Nanobody substitutions against a DUF4258 domain-containing protein

The target is a DUF4258 domain-containing protein from unclassified Acidobacteriota: MPLNPTLPEWWNWELSFTAHAELRMEQRGVTEVDVRAMLERATRYEPSVVEGRFMIHAAHQQLPWIVIVEPDVDARLLVVVTPYEVSQ

The starting nanobody, numbered sequentially along its chain, is: QVQLVESGGGLVQAGDSLRLSCAASGRTFSTLDLGWFRQAPGKERERVASIYSKGGSTDYADSVKGRFTISRDNAKRTLYLQMNTLKPEDTAVYYCAAEDPEGIQYWGQGTQVTVSS

Folding the sequences together gives this model.
């Protein structure tokens, strides 16, 4: 149950993974299942530098992560651009 | 790793102009997509303007179009925001942000801009 009453229309759209995202996921040791779990539990997002993209604030293995996404309105897909651990 | 440091904030009167600067270090500046964000008390942080590494194209929030100008100087590794015709609604902490070619976001610490009526 979400605690944030103002979630965007695209919050629950089907995920799509680009070749770029898959490469970064492999390099960073996270699977599609991991990213889906991160996004399922996430409640906070904000715009990213690039117009049309958003930063999803997430967690993985109790560490802070960011998933960059770009909603594709025409396809009704949430495109995963890249996931990364917040560096310390 | 990118480090970003904002400067140029302060207290001004409505109608005044102010120029913010953001010094960048740590990575090749010319490959970064850059932006300014702001957060007023009690509000979510919003994107104000972006300037892209390829071709220098720009995007602006509707609320600042025609009043604010984003620019970059790759030789000086510096991002700018020229803010003209300032309004009390522009009062916020302004953040410099960068996105590298891998999509990783970097943020500065913010600089306070206060516009009195």
């Amino acid at each position: 149950m979400p605690l944030n009453p103002t979630l965007p229309e695209w919050w629950n759209w089907e995920l799509s993974f680009t070749a770029h995202a898959e490469l970064r996921m492999e390099q960073r040791g996270v699977t599609e299942v991991d990213v889906r779990a991160m996004l399922e539990r996430a409640t906070r997002y904000e715009p990213s530098v690039v117009e049309g993209r958003f930063m999803i604030h997430a967690a993985h293995q109790q560490l802070p992560w960011i998933v960059i996404v770009e909603p594709d309105v025409d396809a009704r897909l949430l495109v995963v651009v890249t996931p990364y651990e917040v560096s310390q | 790793q990118v480090q970003l440091v904002e400067s140029g904030g302060g207290l001004v009167q409505a109608g005044d102009s102010l120029r913010l600067s953001c010094a960048a270090s740590g990575r090749t500046f010319s490959t970064l997509d850059l932006g300014w964000f702001r957060q007023a008390p009690g509000k979510e942080r919003e994107r104000v303007a972006s300037i892209y590494s390829k071709g220098g194209s720009t995007d602006y929030a509707d609320s600042v179009k025609g009043r604010f100008t984003i620019s970059r100087d790759n030789a000086k590794r510096t991002l700018y925001l020229q803010m003209n015709t300032l309004k009390p609604e522009d009062t916020a902490v302004y953040y410099c942000a960068a996105e590298d070619p891998e999509g990783i976001q970097y943020w500065g610490q913010g600089t306070q801009v206060t516009v009195s009526s």

Every structure and every effect on binding described here is a computational prediction, not a measurement.

1. The first candidate makes the substitution p.Ala97Asn in the starting nanobody, our initial reference. Ala97 lies in CDR3 and only grazes the target's Val49. After the change, the predicted affinity is much lower, and the reference stays. No reliable pose emerges, so contacts cannot explain why this larger, polar side chain fares poorly in this background.

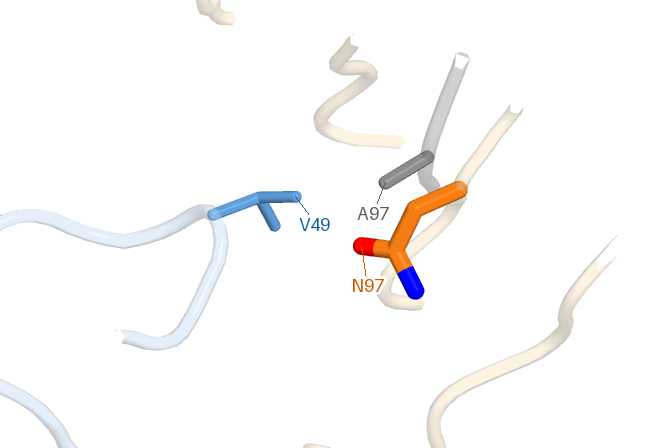
Binder substitution p.Ala97Asn beside target Val49, with the old side chain in gray, the new one in orange and target residues in blue. Only one of the repeated predictions is pictured each time, with dashes for its possible hydrogen bonds; the text goes by what most predictions agree on, which may be fewer bonds.

2. Next comes p.Tyr52Leu/p.Asp59Asn/p.Ala98Met/p.Gly103Met. In CDR2, Tyr52 rests on target Val50 and hydrogen-bonds to the backbone of Glu51, while Asp59 lies against that same acidic residue. In CDR3, Ala98 brushes target Val49, and Gly103 brushes Ile68, Thr82 and Tyr84. The modelled interface is likely worse than that of the reference, which is kept. Asn59 hydrogen-bonds to target Glu51 and Met103 reaches Arg53 and Val81, but Leu52 and Met98 make only glancing contact. Bonds to the target backbone are lost at binder positions 50 and 52 and gained at Arg47. No single substitution can be blamed.

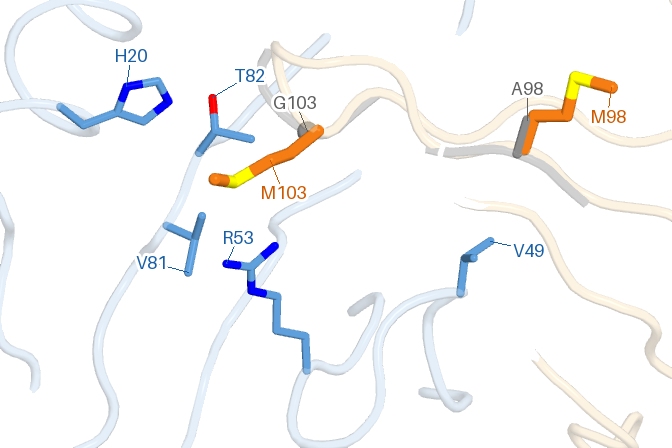
Binder p.Gly103Met/p.Ala98Met with target His20, Val49, Arg53, Val81 and Thr82.

3. The candidate p.Ala98Ser/p.Glu99Arg/p.Gly103Leu/p.Ile104Gln alters CDR3 alone. Ala98 and Gly103 touch the target lightly, Glu99 contacts its Val49 and forms a salt bridge with Arg53, and Ile104 leans on its Tyr84. Set against the reference, this design is computed to be far worse and is dropped. Its placement is uncertain. Putting a positive charge opposite target Arg53 is a plausible cause, though the other substitutions may contribute.

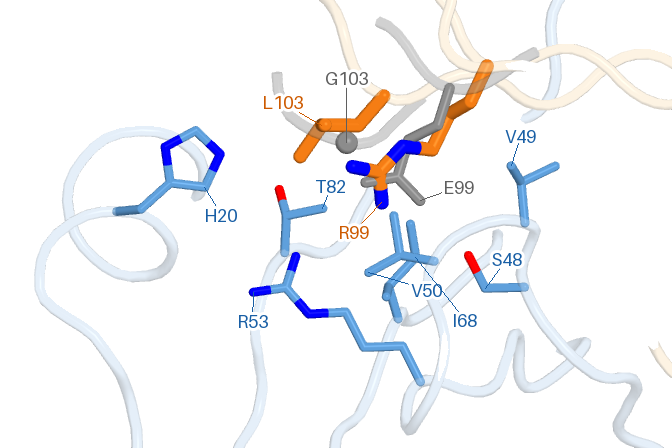
Binder p.Glu99Arg/p.Gly103Leu with target residues including Val49, Arg53, Ile68 and Thr82.

4. Now consider p.Asp33Ala/p.Ser53Ala/p.Ala97Asn/p.Gly103Tyr. Asp33 in CDR1 presses on target Val50, Ser53 in CDR2 has no lasting contact, and Ala97 and Gly103 make the faint contacts already described. The predicted effect on binding is positive, and this design becomes the reference. Tyr103 lies against target His20, Arg53, Ile68, Val81 and Thr82, a mixed surface that could suit an aromatic ring. Ala33 skims target Val49 and Val50, and Ala53 makes no steady contact. Asn97 now sits against Val49, so the substitution that fares badly alone is acceptable in this company. The credit belongs to the set.

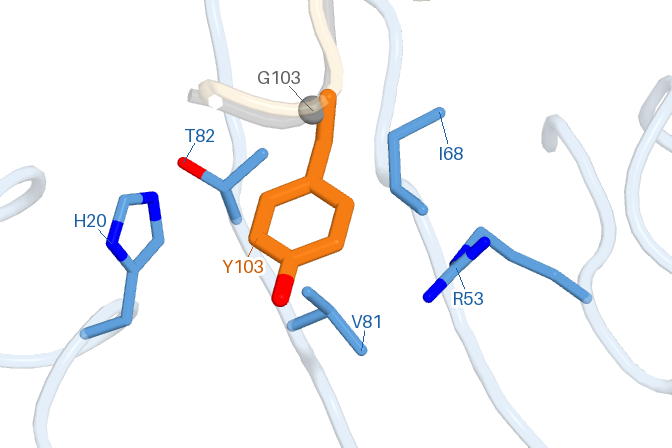
Binder p.Gly103Tyr with target His20, Arg53, Ile68, Val81 and Thr82.

5. The substitution p.Asp59Asn is tested alone. In the reference, this CDR2 aspartate sits close to the like charge of target Glu51. Predicted recognition of the target improves, and Asn59 is carried forward. The amide hydrogen-bonds to Glu51, while the binder's framework Arg47 gains a salt bridge to Glu51, contact with Pro47 and a hydrogen bond to the Ser48 backbone. Removing repulsion with almost no change in size is the likely benefit.

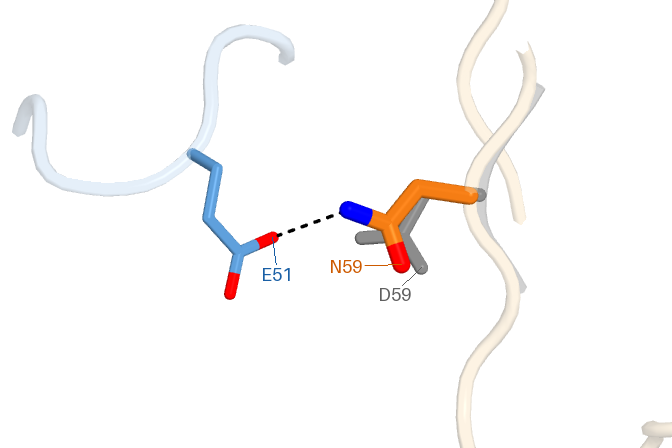
Binder p.Asp59Asn beside target Glu51.

6. The candidate p.Tyr52Asp replaces the CDR2 ring that rests on target Val50 and hydrogen-bonds to the Glu51 backbone. After the change, the predicted affinity is higher, and this design is the new reference. Asp52 has no steady contact with the target, and binder Asn59 loses its hydrogen bond to Glu51 while still touching it. The contacts do not explain the gain, though they suggest that the tyrosine is dispensable.

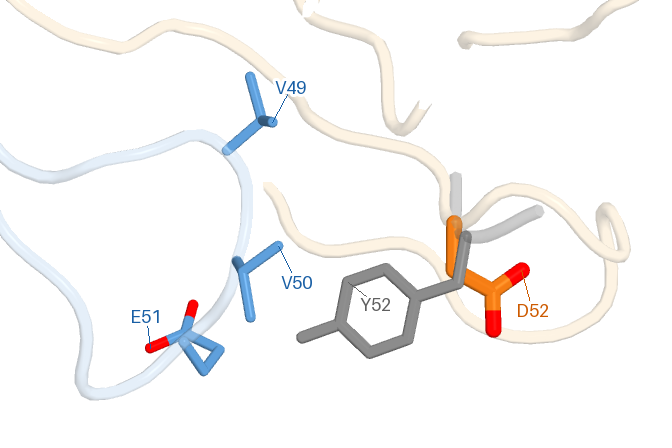
Binder p.Tyr52Asp with target Val49, Val50 and Glu51.

7. The next set is p.Gly35Ser/p.Asn59Glu/p.Tyr103Arg/p.Ile104Leu. Gly35 in CDR1 grazes target Val49, Asn59 touches Glu51, Tyr103 covers the patch around Arg53 and Ile68, and Ile104 meets Tyr84. The modelled interface is likely far worse than that of the reference, so nothing is adopted. There is no dependable pose. Glu59 would return a negative charge to the vicinity of target Glu51, and Arg103 would bring a positive one near Arg53. Either could be costly, but neither is isolated.

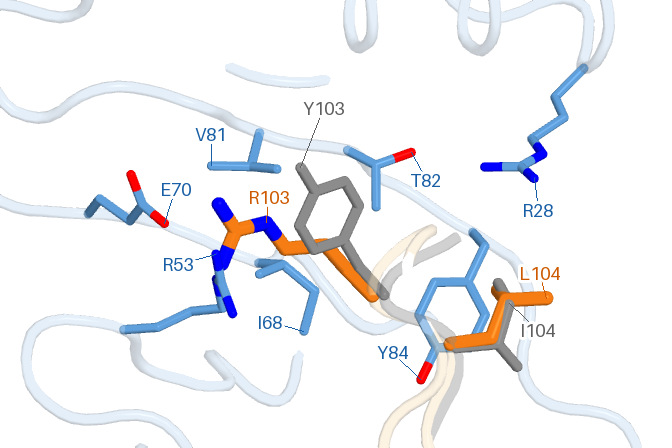
Binder p.Tyr103Arg/p.Ile104Leu, laid onto the reference pose, with target residues including Arg53, Ile68, Val81 and Tyr84.

8. With p.Ser50Trp we turn to a small CDR2 residue that touches target Val49 and hydrogen-bonds to its backbone. The variant is computed to be far worse than the reference and is set aside. Trp50 still touches Val49 but makes no such bond. Binder Phe37, Asn59 and Trp107 lose contact with target Met55, Glu51 and Glu46, respectively, although Arg47 and Glu99 gain contacts. The bulky ring probably shifts the way the two proteins sit together.

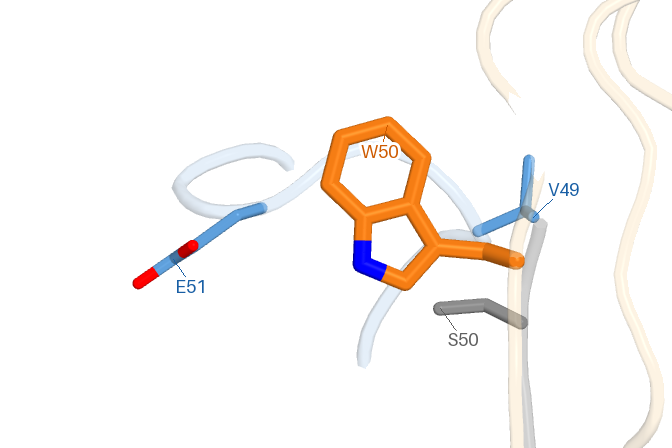
Binder p.Ser50Trp with target Val49 and Glu51.

9. At the same position, p.Ser50Thr adds a methyl group to the serine that bonds to target Val49. The predicted effect on binding is neutral, and the reference keeps Ser50. Thr50 stays against Val49 without the hydrogen bond, and binder Asn59 loses contact with target Glu51. Since these losses carry no evident cost, small size seems to matter more here than the bond itself.

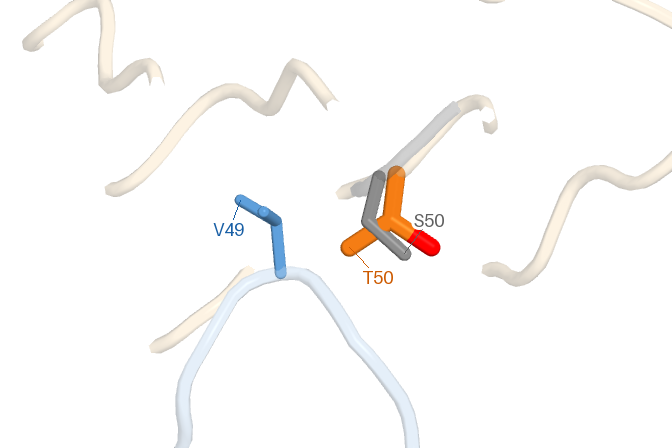
Binder p.Ser50Thr beside target Val49.

10. The candidate p.Asn59Asp/p.Glu102Asp/p.Tyr103Gly/p.Gln105Asp changes one CDR2 residue and three in CDR3. Asn59 touches target Glu51, Glu102 forms a salt bridge with Arg24, and Tyr103 covers its patch. Gln105 lies on target Met55 and Ile68, with a backbone hydrogen bond to Tyr84. Predicted recognition is much poorer than in the reference, which stands. No trustworthy pose is found. The set reverses the favorable change at position 59, shortens a salt-bridging side chain, removes a ring and puts a charge by hydrophobic residues, so several causes are possible.

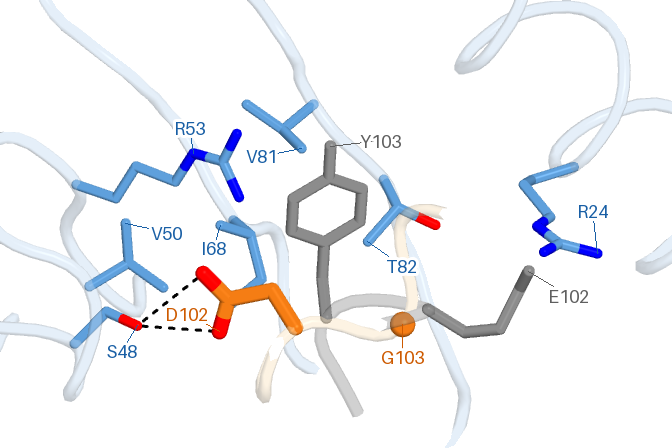
Binder p.Tyr103Gly/p.Glu102Asp with target residues including Arg24, Arg53, Ile68 and Val81.

11. The substitution p.Glu99Val concerns the CDR3 glutamate that hydrogen-bonds to target Ser48 and pairs with Arg53. After the change, the predicted affinity is much lower, and Glu99 is retained. Val99 nestles against target Val49 and Val50 but can make neither polar interaction. Binder Ser50 also loses its bond to Val49, and Tyr103 its contact with Ile68. New hydrophobic contact apparently cannot replace a well-placed carboxylate.

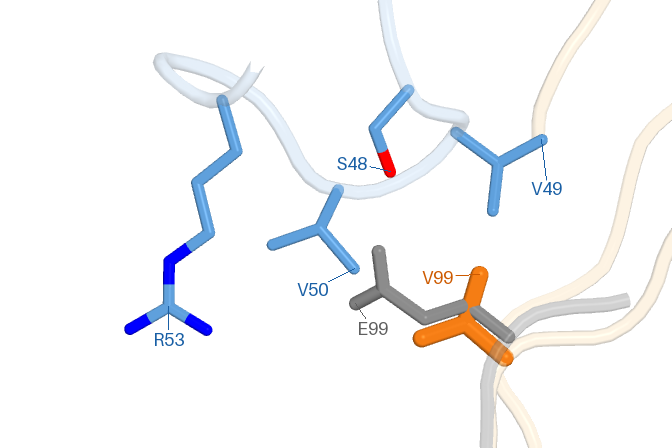
Binder p.Glu99Val with target Ser48, Val49, Val50 and Arg53.

12. In p.Tyr103Asp, an acid replaces the CDR3 ring that contacts target His20, Arg53, Ile68, Val81 and Thr82. The modelled interface is likely far worse than that of the reference, and the tyrosine stays. The variant cannot be placed with confidence. Although Arg53 offers an opposite charge, aspartate is probably too short and too polar to cover a patch that includes Ile68 and Val81.

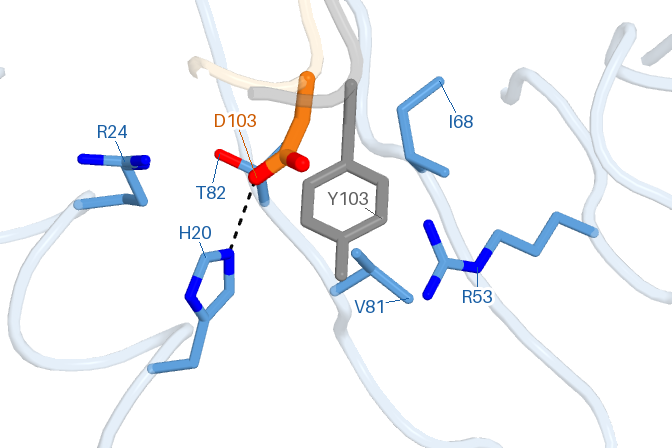
Binder p.Tyr103Asp with target His20, Arg24, Arg53, Ile68, Val81 and Thr82.

13. The candidate p.Ser50Met puts a long, flexible side chain in place of the serine that touches and bonds to target Val49. Compared with the reference, it is computed to be far worse and is not kept. Met50 touches Val49 without the hydrogen bond, and binder Phe37 again parts from target Met55, as it does with tryptophan. Threonine preserves that contact, so the series suggests that space here is limited.

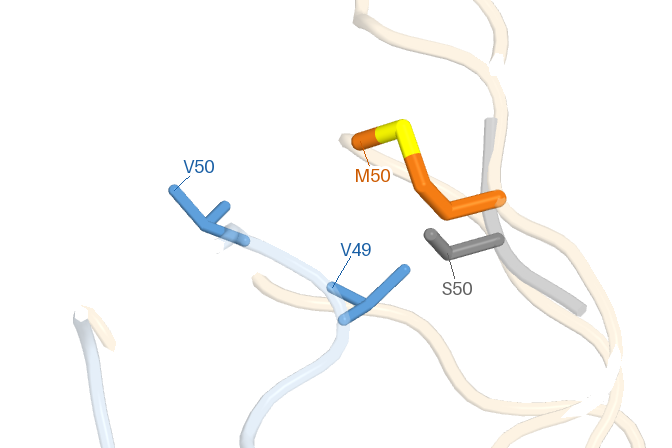
Binder p.Ser50Met with target Val49 and Val50.

14. The substitution p.Ala33Asp restores the starting CDR1 residue where alanine lightly touches target Val49 and Val50. The predicted effect on binding is strongly negative, so Ala33 remains. Asp33 presses on Val50 again, while binder Phe37 and Asn59 lose their contacts with target Met55 and Glu51. A carboxylate beside valines probably sheds water without finding a partner. This reversal isolates one substitution from candidate 4 and supports its value in the present background.

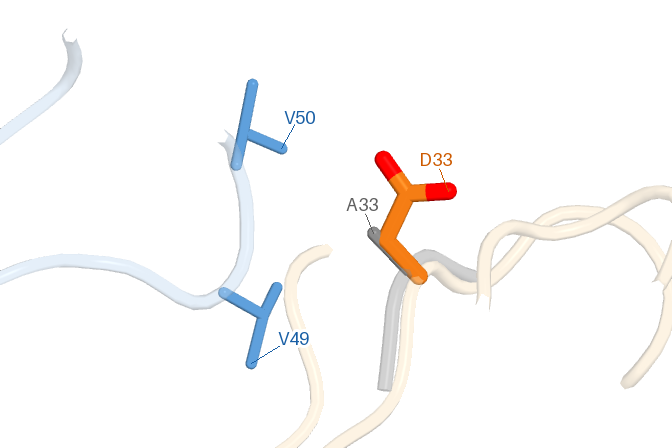
Binder p.Ala33Asp with target Val49 and Val50.

15. With p.Tyr103Phe, only the hydroxyl is removed from the ring lying on the target's His20, Arg53, Ile68, Val81 and Thr82. Predicted recognition is about equal to that of the reference, which is unchanged. Phe103 touches the same residues, suggesting that the ring does the work and the hydroxyl adds little.

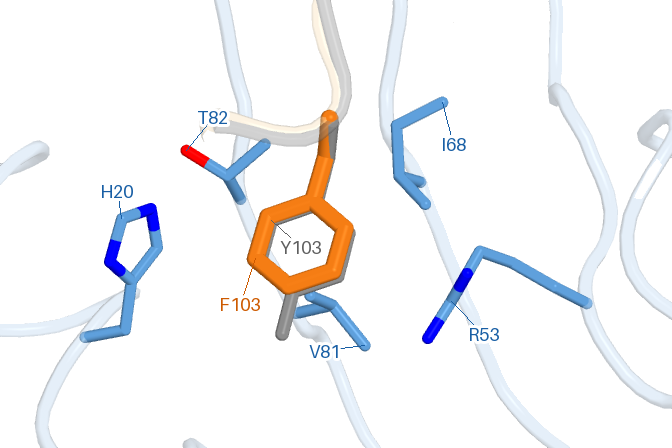
Binder p.Tyr103Phe with target His20, Arg53, Ile68, Val81 and Thr82.

16. The substitution p.Tyr103Gly takes the entire side chain off that same patch, restoring the starting residue. After the change, the predicted affinity is much lower, and the reference holds. Gly103 merely brushes target Ile68, Thr82 and Tyr84. Binder Ser50 and Trp107 lose interactions too, and new ones at Asn59 and Glu99 do not compensate. Together with the aspartate and phenylalanine results, this points to the ring as an anchor.

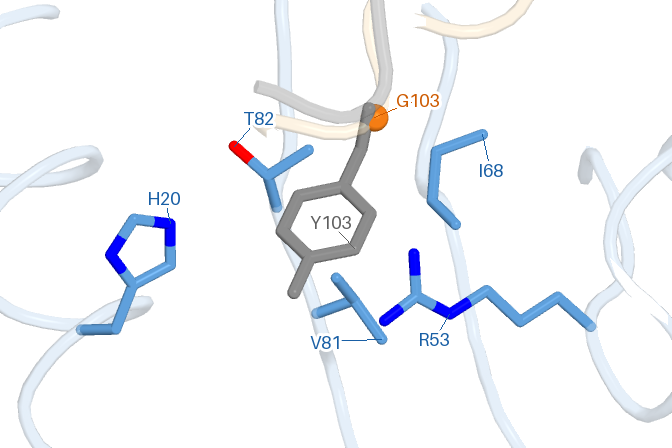
Binder p.Tyr103Gly with target His20, Arg53, Ile68, Val81 and Thr82.

The best design overall is candidate 6, which carries p.Asp33Ala/p.Tyr52Asp/p.Ser53Ala/p.Asp59Asn/p.Ala97Asn/p.Gly103Tyr. It is predicted to bind far better than the starting nanobody, and its interface is modelled with confidence.

Its sequence is: QVQLVESGGGLVQAGDSLRLSCAASGRTFSTLALGWFRQAPGKERERVASIDAKGGSTNYADSVKGRFTISRDNAKRTLYLQMNTLKPEDTAVYYCNAEDPEYIQYWGQGTQVTVSS

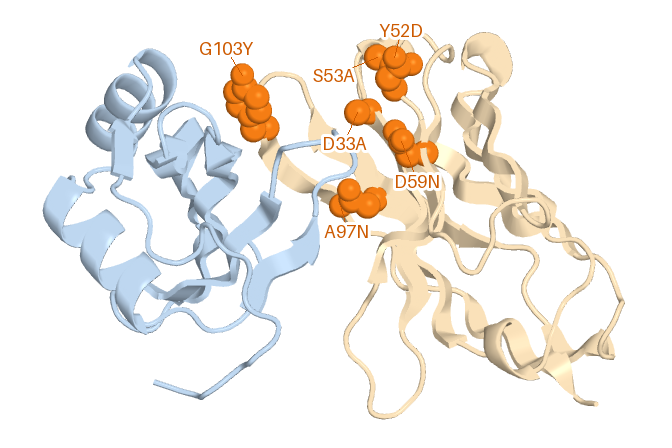
The whole final complex, with the target in pale blue, the binder in pale orange and the side chains that differ from the start as orange spheres.

The predictions favor a binder that covers the target's His20, Arg53, Ile68, Val81 and Thr82 with an aromatic ring at position 103, either tyrosine or phenylalanine, and keeps Glu99 paired with target Arg53 and Ser48. Along the target's loop from Ser48 to Glu51, they favor alanine at binder position 33, a small serine or threonine at 50 and neutral asparagine at 59. Aspartate is preferred to tyrosine at 52 for unclear reasons, and Ala53 and Asn97 are supported only as part of a set.

Other modelled contacts complete the interface, although no single substitution tests them. In CDR3, Glu102 pairs with target Arg24, Ile104 meets Tyr84, and Gln105 lies on Met55 and Ile68. In the framework, Phe37 and Trp107 rest on target Met55, while Arg45 and Arg47 pair with Glu46 and Glu51. The predictions argue against bulk at binder position 50, aspartate at 33 or 59, valine in place of Glu99, and glycine or aspartate in place of the ring at 103.